# Reading a nanobody interface on thymidylate synthase

The surface that this nanobody covers on thymidylate synthase is built from helices and their neighbouring loops. It mixes hydrophobic side chains with acidic and basic ones, and offers backbone groups for hydrogen bonding. All structures and changes in binding described here come from computation, not from experiment.

Target sequence: MEYNILQLSNRQELRTWLSENCTCENSCWVCVSMKPSPGTLCYLDVVEECLCFGWIDTTRKKLPDGKLIQRLTPRSKNSKWSELNKERVRRLEKLGFMTDEGRKRLPDMSLDFVIDE

Starting nanobody: EVQLVESGGGLVQPGGSLTLSCAASGFTFSDYYMAWYRQAPGKKRELVAAIIDTGFTNYMDSVKGRFTISRDNAKNSVYLQMNSLRAEDTAVYYCARVSDGGGFKFSWGQGTLVTVSS

Folding the sequences together gives this model.
């Protein structure tokens, strides 16, 4: 069985791939770790980068050698949004990580925030 | 109580450098995303740079390549290294702890003034 797994070692490499491919690709697979580990993508970092570009983590599989791989795809227009992911988006917007492609895939939600004056 | 204390501001010539520091207390620093914002006279406060809990960073376009945000979780500190300073970088710089998205609030320091003038 062959998975087309991207060879990504850190969050910046995933962000670069998504910035170049999020509108022209329909899926990819990445190796993930559930905790920060040198040379791997942390699962929560993958979730956040997907949110920034209008993508989503879908199927996860465990390979025979014990490695975890995570499939990433564009969000559908009818994708369900958890309150946790909406809160992640608001935080990412405040920090300037969200992109226009990510904003296009959001549900009806406010990105407004108040900066104390 | 959350406290953020900025230091390192001052008067510097164009092309010069400054390092800003922010000392944090009153919360579990390593769990939070941190940012530097700045506010020039008559303008809204704007994001300069952000750093997440694991060290991943973002910068506004006008400071990319010139400014570097970093954190030291052991010292509960956030830094902003500012190089190749320009007059338009003149502002009060604020350290910020970013609350969760639902709160719509930041915790701010009192700010440190950076003036870039010949």

Numbering runs sequentially along each chain, without an antibody scheme. At the start, the target's L95 touches the binder's Y33, L47, A50 and V98, while the target's F97 meets I52, F56 and N58 of the binding loop CDR2. The binder's framework covers target I115. Each variant is compared with the parent sequence, meaning the best design so far.

## F to W at positions 56 and 106

This variant scores below the parent sequence. Binder F56 rests against the target's R11, Q12, R15 and F97, and binder F106 against K94 and F113. With both rings enlarged, the nanobody cannot be placed reliably. Crowding is plausible, but this pair does not show which swap matters.

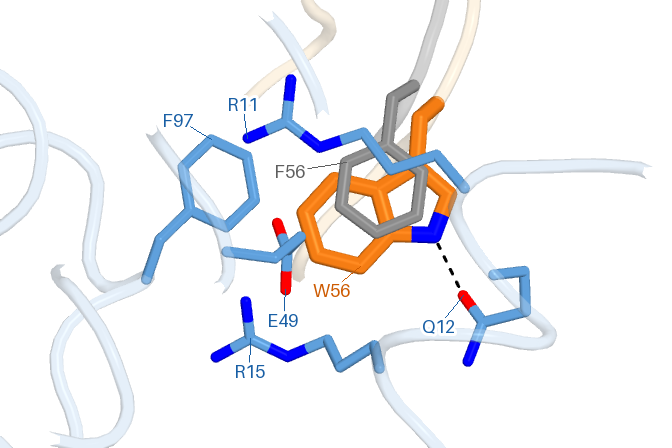
F to W at position 56, with the old side chain in gray, the new one in orange, and target R11, Q12, R15, E49 and F97 in blue. Here and below, any dashes link polar atoms that lie close in one sampled model; the text counts only contacts that most of the models share.

## V to Q at position 98 and F to V at position 106

Together these CDR3 swaps score below the parent sequence. V98 normally touches the target's K94 and L95, and F106 its K94 and F113. The variant has no dependable binding geometry. Adding polarity beside a leucine and removing an aromatic ring could each weaken the predicted packing.

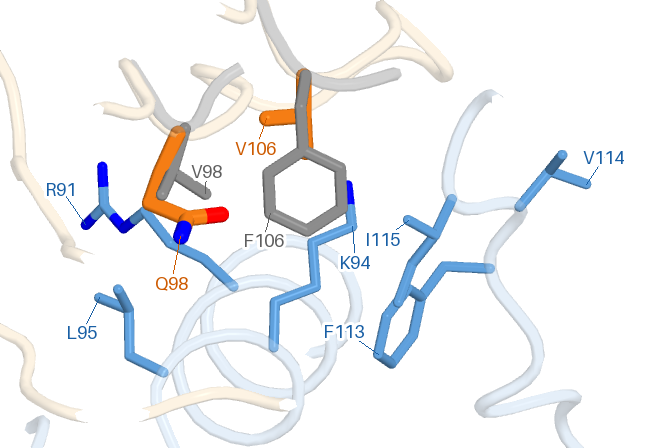
V to Q at position 98 and F to V at position 106, overlaid on the earlier pose near target K94, L95 and F113.

## Y to R at position 33 and I to Y at position 52

The pair scores below the parent sequence. Binder Y33 hydrogen-bonds to target E48 and lies against R91 and L95, while binder I52 meets F97. The variant's contacts are too uncertain to read. Arginine might be repelled by target R91, or tyrosine might be too large at position 52.

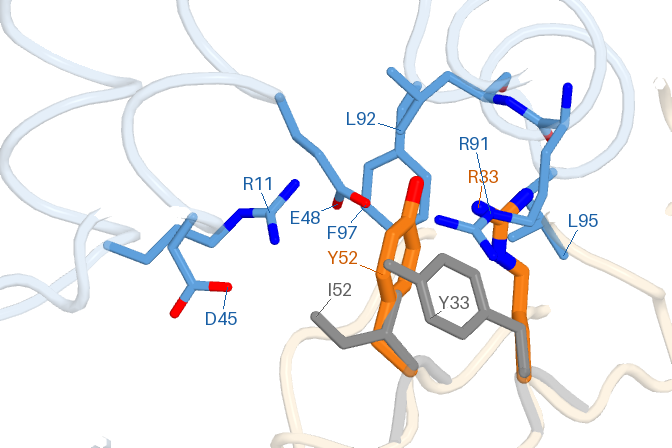
Y to R at position 33 and I to Y at position 52, overlaid on the earlier pose near target E48, R91, L95 and F97.

## F to G at position 104 and F to I at position 106

This variant scores above the parent sequence, and both swaps are carried forward. Position 104 gives up ring contacts with the target's R90, D112 and F113, and its backbone now hydrogen-bonds to target K94. Binder I106 touches K94 and F113, just as phenylalanine does. Glycine's flexibility may let the loop approach the lysine, although neither swap can take the credit alone.

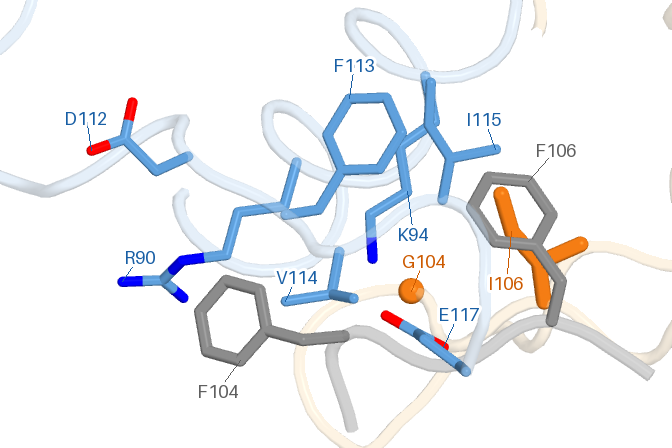
F to G at position 104 and F to I at position 106, beside target R90, K94, D112 and F113.

## I to T at position 52

Threonine scores above the parent sequence and is kept. In the parent, I52 touches target R11 and F97, whereas T52 retains only F97. Nearby, binder T54 gains a hydrogen bond to target D45, so the smaller residue may let CDR2 settle more favourably. There are apparent costs too: binder D53 approaches the like charge of D45, and binder Y33 loses a hydrogen bond that it makes to target R91 in the parent.

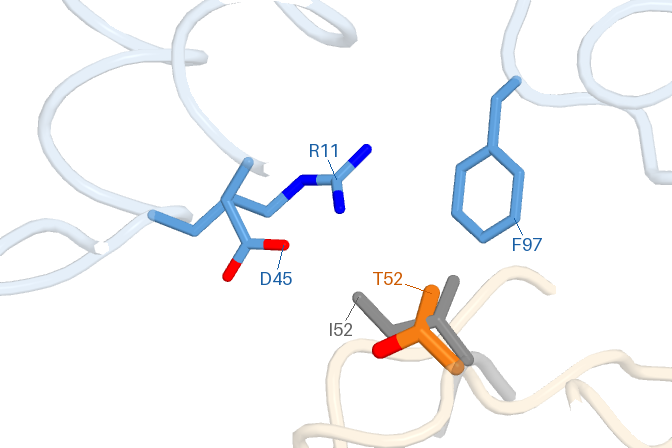
I to T at position 52, with target R11, D45 and F97.

## V to Y at position 98

The swap scores below the parent sequence. Valine sits against target R91 and L95. Tyrosine leaves L95, touches R91 and F113, and hydrogen-bonds to the R91 backbone. Binder Y37 gains packing against target K94, but binder G103 and G104 lose their backbone hydrogen bonds to that lysine. The new contacts seem a poor exchange for those they displace.

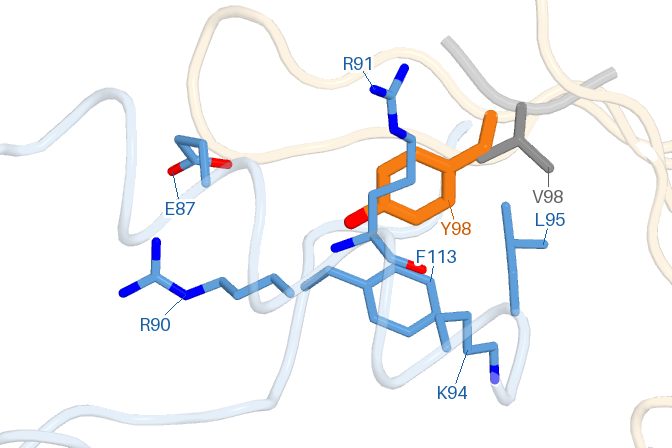
V to Y at position 98, among target R91, K94, L95 and F113.

## A to W at position 50

This variant scores far below the parent sequence. Alanine's methyl group lies against target L95, and with tryptophan no trustworthy arrangement of the complex emerges. The likely explanation is that a large ring cannot fit in so tight a space.

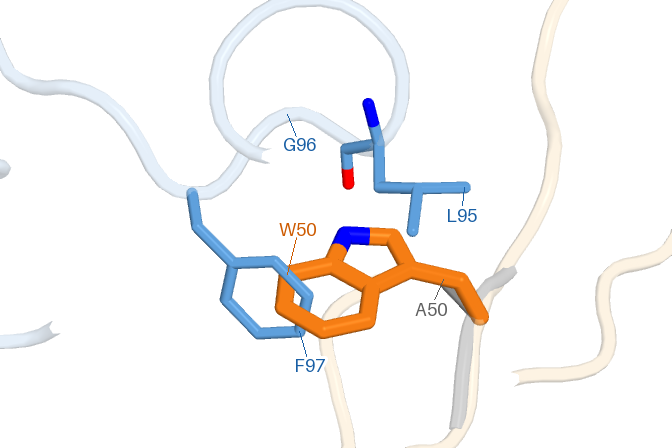
A to W at position 50, superimposed on the earlier pose with target L95, G96 and F97.

## F to W at position 56

Made alone, this swap scores far below the parent sequence. Phenylalanine fits among the target's R11, Q12, R15 and F97, whereas tryptophan leaves the binder's placement uncertain. Being aromatic is evidently not enough here, and the ring's size and shape probably matter.

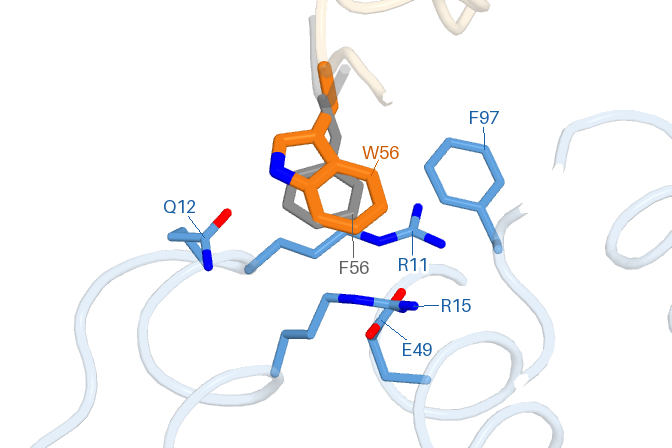
F to W at position 56, surrounded by target R11, Q12, R15, E49 and F97.

## A to I at position 50

Isoleucine scores far below the parent's alanine. A larger hydrophobic group might look like a good partner for target L95, which alanine touches, yet it yields no convincing complex. Taken with the tryptophan result, this suggests that space is the constraint at position 50.

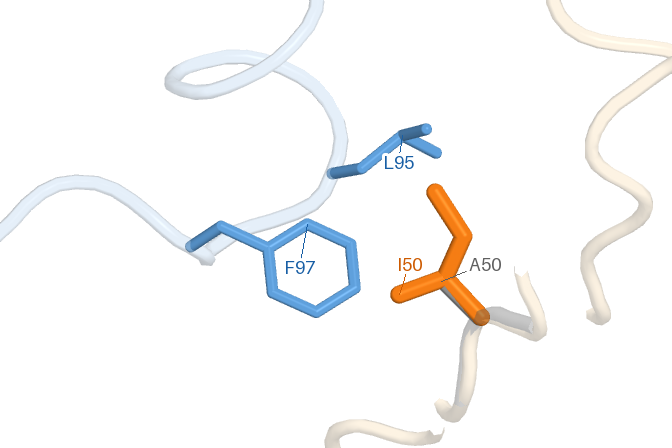
A to I at position 50, superimposed on the earlier pose with target L95 and F97.

## N to G at position 58

The variant scores far below the parent sequence. N58 hydrogen-bonds to the backbone of target L95 and G96 and leans on F97. Glycine has no side chain to do either job, which probably explains why the nanobody can no longer be positioned with confidence.

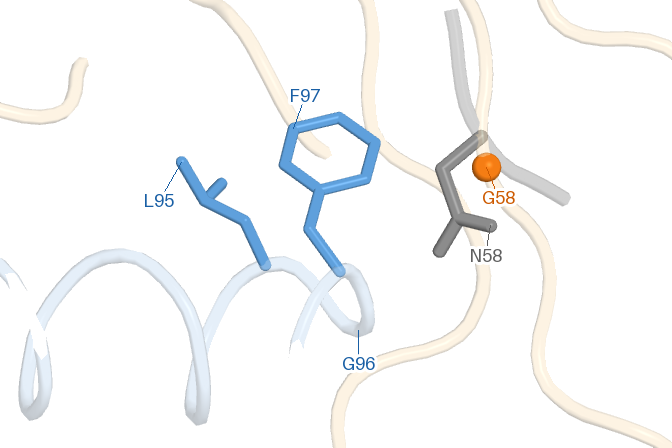
N to G at position 58, next to target L95, G96 and F97.

## S to R at position 99

Arginine scores far below the parent's serine. Both residues only graze target R91, but binder G103 loses its backbone hydrogen bond to target K94. Extra positive charge near these basic residues may disturb CDR3. The direct contacts alone do not explain so large a drop.

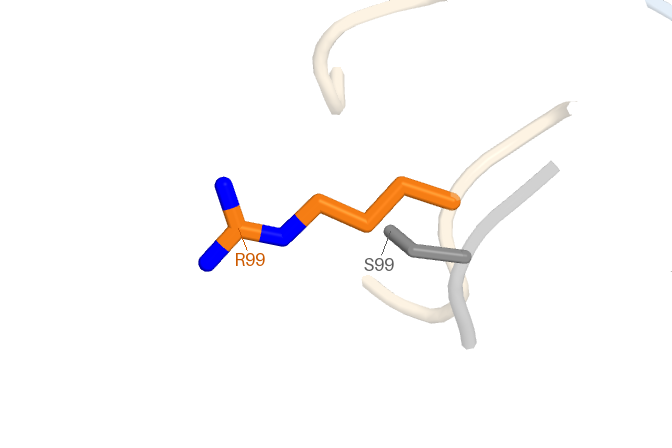
S to R at position 99, with no target residue near enough to draw.

## G to A at position 103

This swap scores below the parent sequence. The G103 backbone hydrogen-bonds to target E87 and K94, while alanine holds no consistent contact with the target. Even a methyl group restricts backbone angles, and here it may disfavour the loop shape that those bonds need.

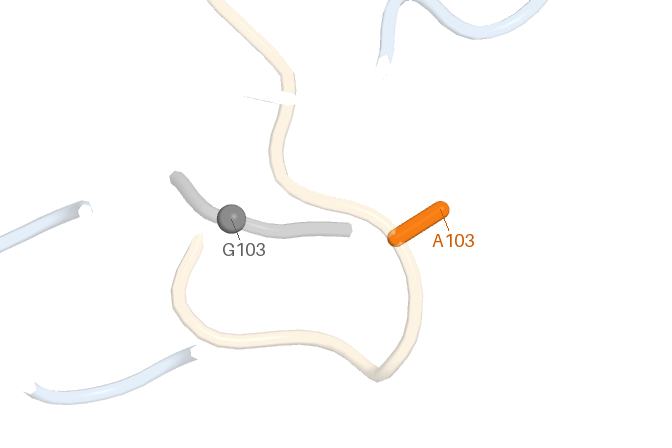
G to A at position 103, with the old binder overlaid on the new pose and no target residue close enough to show.

## F to Q at position 56

The glutamine variant scores far below the parent sequence and has no well-defined placement. Although target R11, Q12 and R15 are polar, their side chains also offer carbon surfaces, which join target F97 around the phenylalanine. A flexible amide presumably cannot replace that packing.

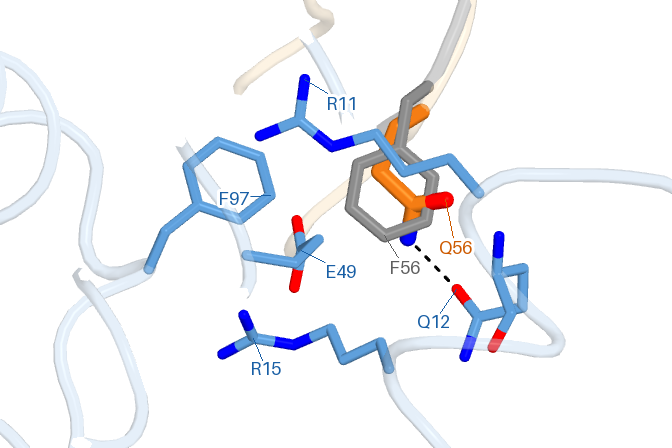
F to Q at position 56, among target R11, Q12, R15 and F97.

## I to V at position 106

Valine scores about level with the parent sequence, so isoleucine stays. In this parent, I106 touches target K94, and the shorter valine makes no lasting contact. That bit of packing appears to add little to predicted binding.

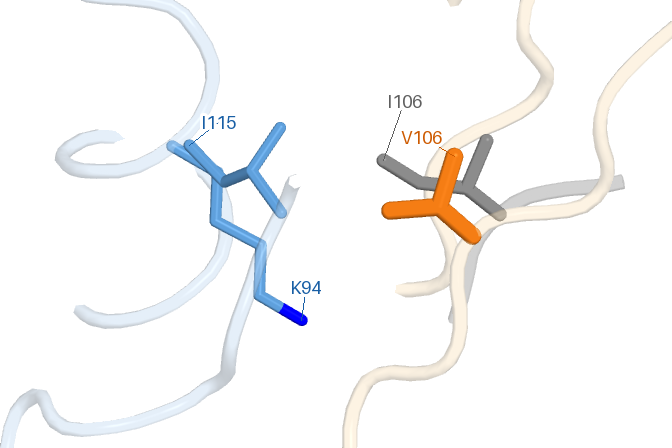
I to V at position 106, near target K94 and I115.

## S to K at position 99 and G to D at position 101

These swaps together score below the parent sequence. Before and after, position 99 only brushes target R91, and position 101 only brushes target E87, so contacts do not explain the result. Each swap brings a charge near a like one, and either could be unfavourable.

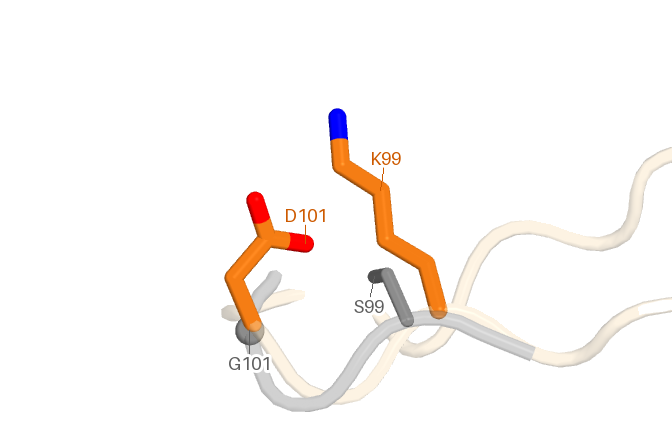
S to K at position 99 and G to D at position 101, with no target residue within drawing distance.

## S to D at position 99

Aspartate scores above the parent sequence and is carried forward. Like serine, it hardly reaches target R91, while elsewhere binder R45 regains its starting contact with target I115. Charges interact without touching, so attraction to the basic patch around R91 is a reasonable inference. It also fits the poorer results with arginine and with the pair containing lysine.

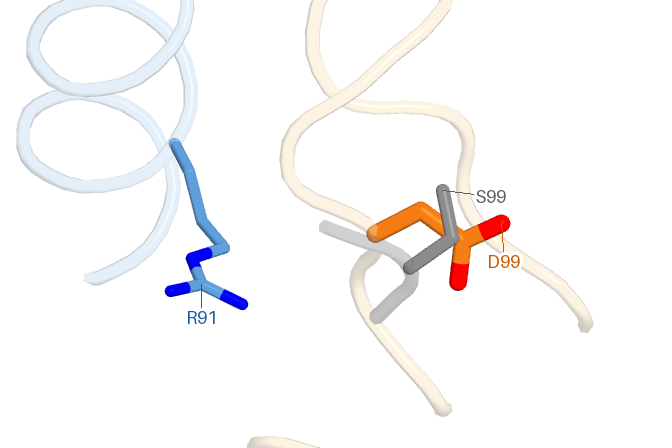
S to D at position 99, with target R91.

## A to L at position 35 and A to I at position 50

The double swap scores far below the parent sequence, with no reliable model of the complex. Binder A50 lies against target L95, and binder A35 only just reaches it. Enlarging both probably crowds the leucine. Since isoleucine at position 50 is already damaging alone, the effect of leucine at position 35 remains unknown.

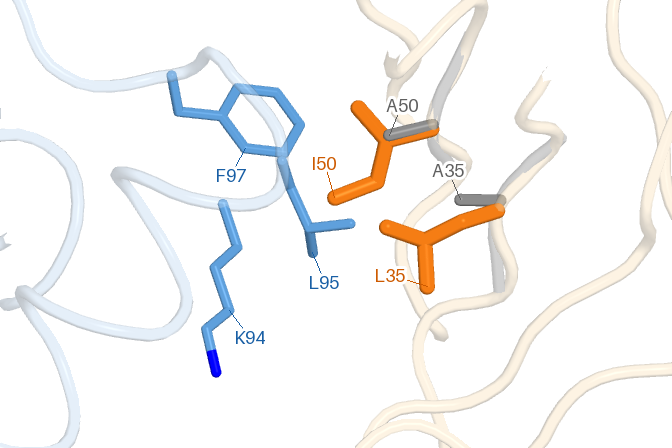
A to L at position 35 and A to I at position 50, overlaid on the earlier pose with target K94, L95 and F97.

## V to L at position 98

Leucine scores below the parent's valine. Both touch target R91, K94 and L95, and binder Y33 even gains a hydrogen bond to R91, so the contacts leave the drop unexplained. Valine's compact shape may simply fit better, consistent with the tyrosine and glutamine variants.

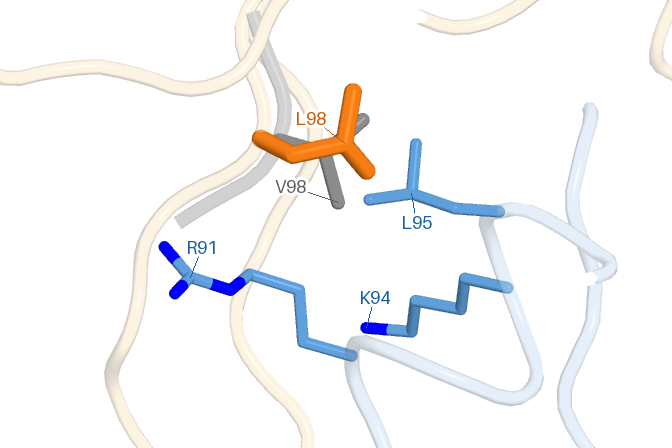
V to L at position 98, against target R91, K94 and L95.

## The resulting design and what this target wants

The best design of the series carries I to T at position 52, S to D at position 99, F to G at position 104 and F to I at position 106. It scores far above the start, and its interface is predicted with moderate confidence.

Final nanobody: EVQLVESGGGLVQPGGSLTLSCAASGFTFSDYYMAWYRQAPGKKRELVAAITDTGFTNYMDSVKGRFTISRDNAKNSVYLQMNSLRAEDTAVYYCARVDDGGGGKISWGQGTLVTVSS

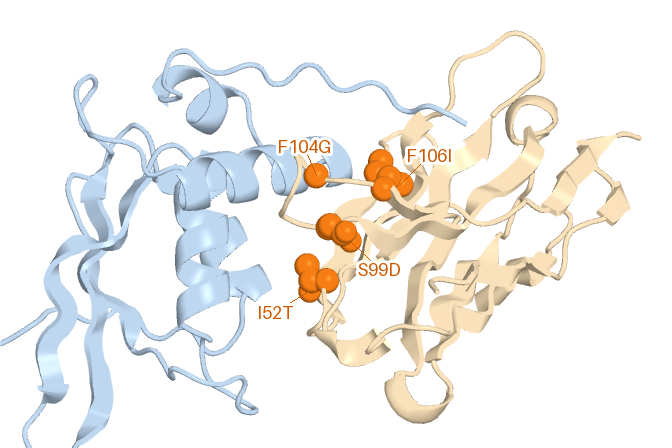
The whole final complex, with the target in pale blue, the binder in pale orange, and side chains that differ from the start as orange spheres.

The predictions favor a close fit around the target's L95 and F97. On the binder, that means a small alanine at position 50, threonine over isoleucine at 52, phenylalanine at 56, an asparagine at 58 that bonds to the target backbone, and a compact valine at 98. Binder Y33 and T54 add hydrogen bonds to target E48 and D45, respectively, and framework residues Y37, R45 and W108 cover target I115, though none of these is tested alone.

In CDR3, the predictions favor glycines at positions 103 and 104, whose backbones bond to target K94. They also favor aspartate at 99, beside the binder's D100, which forms a salt bridge with target R91. Position 106 accepts either isoleucine or valine. The changes to avoid are extra bulk at 50, 56 or 98, loss of the ring at 56 or the amide at 58, a side chain at 103, and positive charge at 99.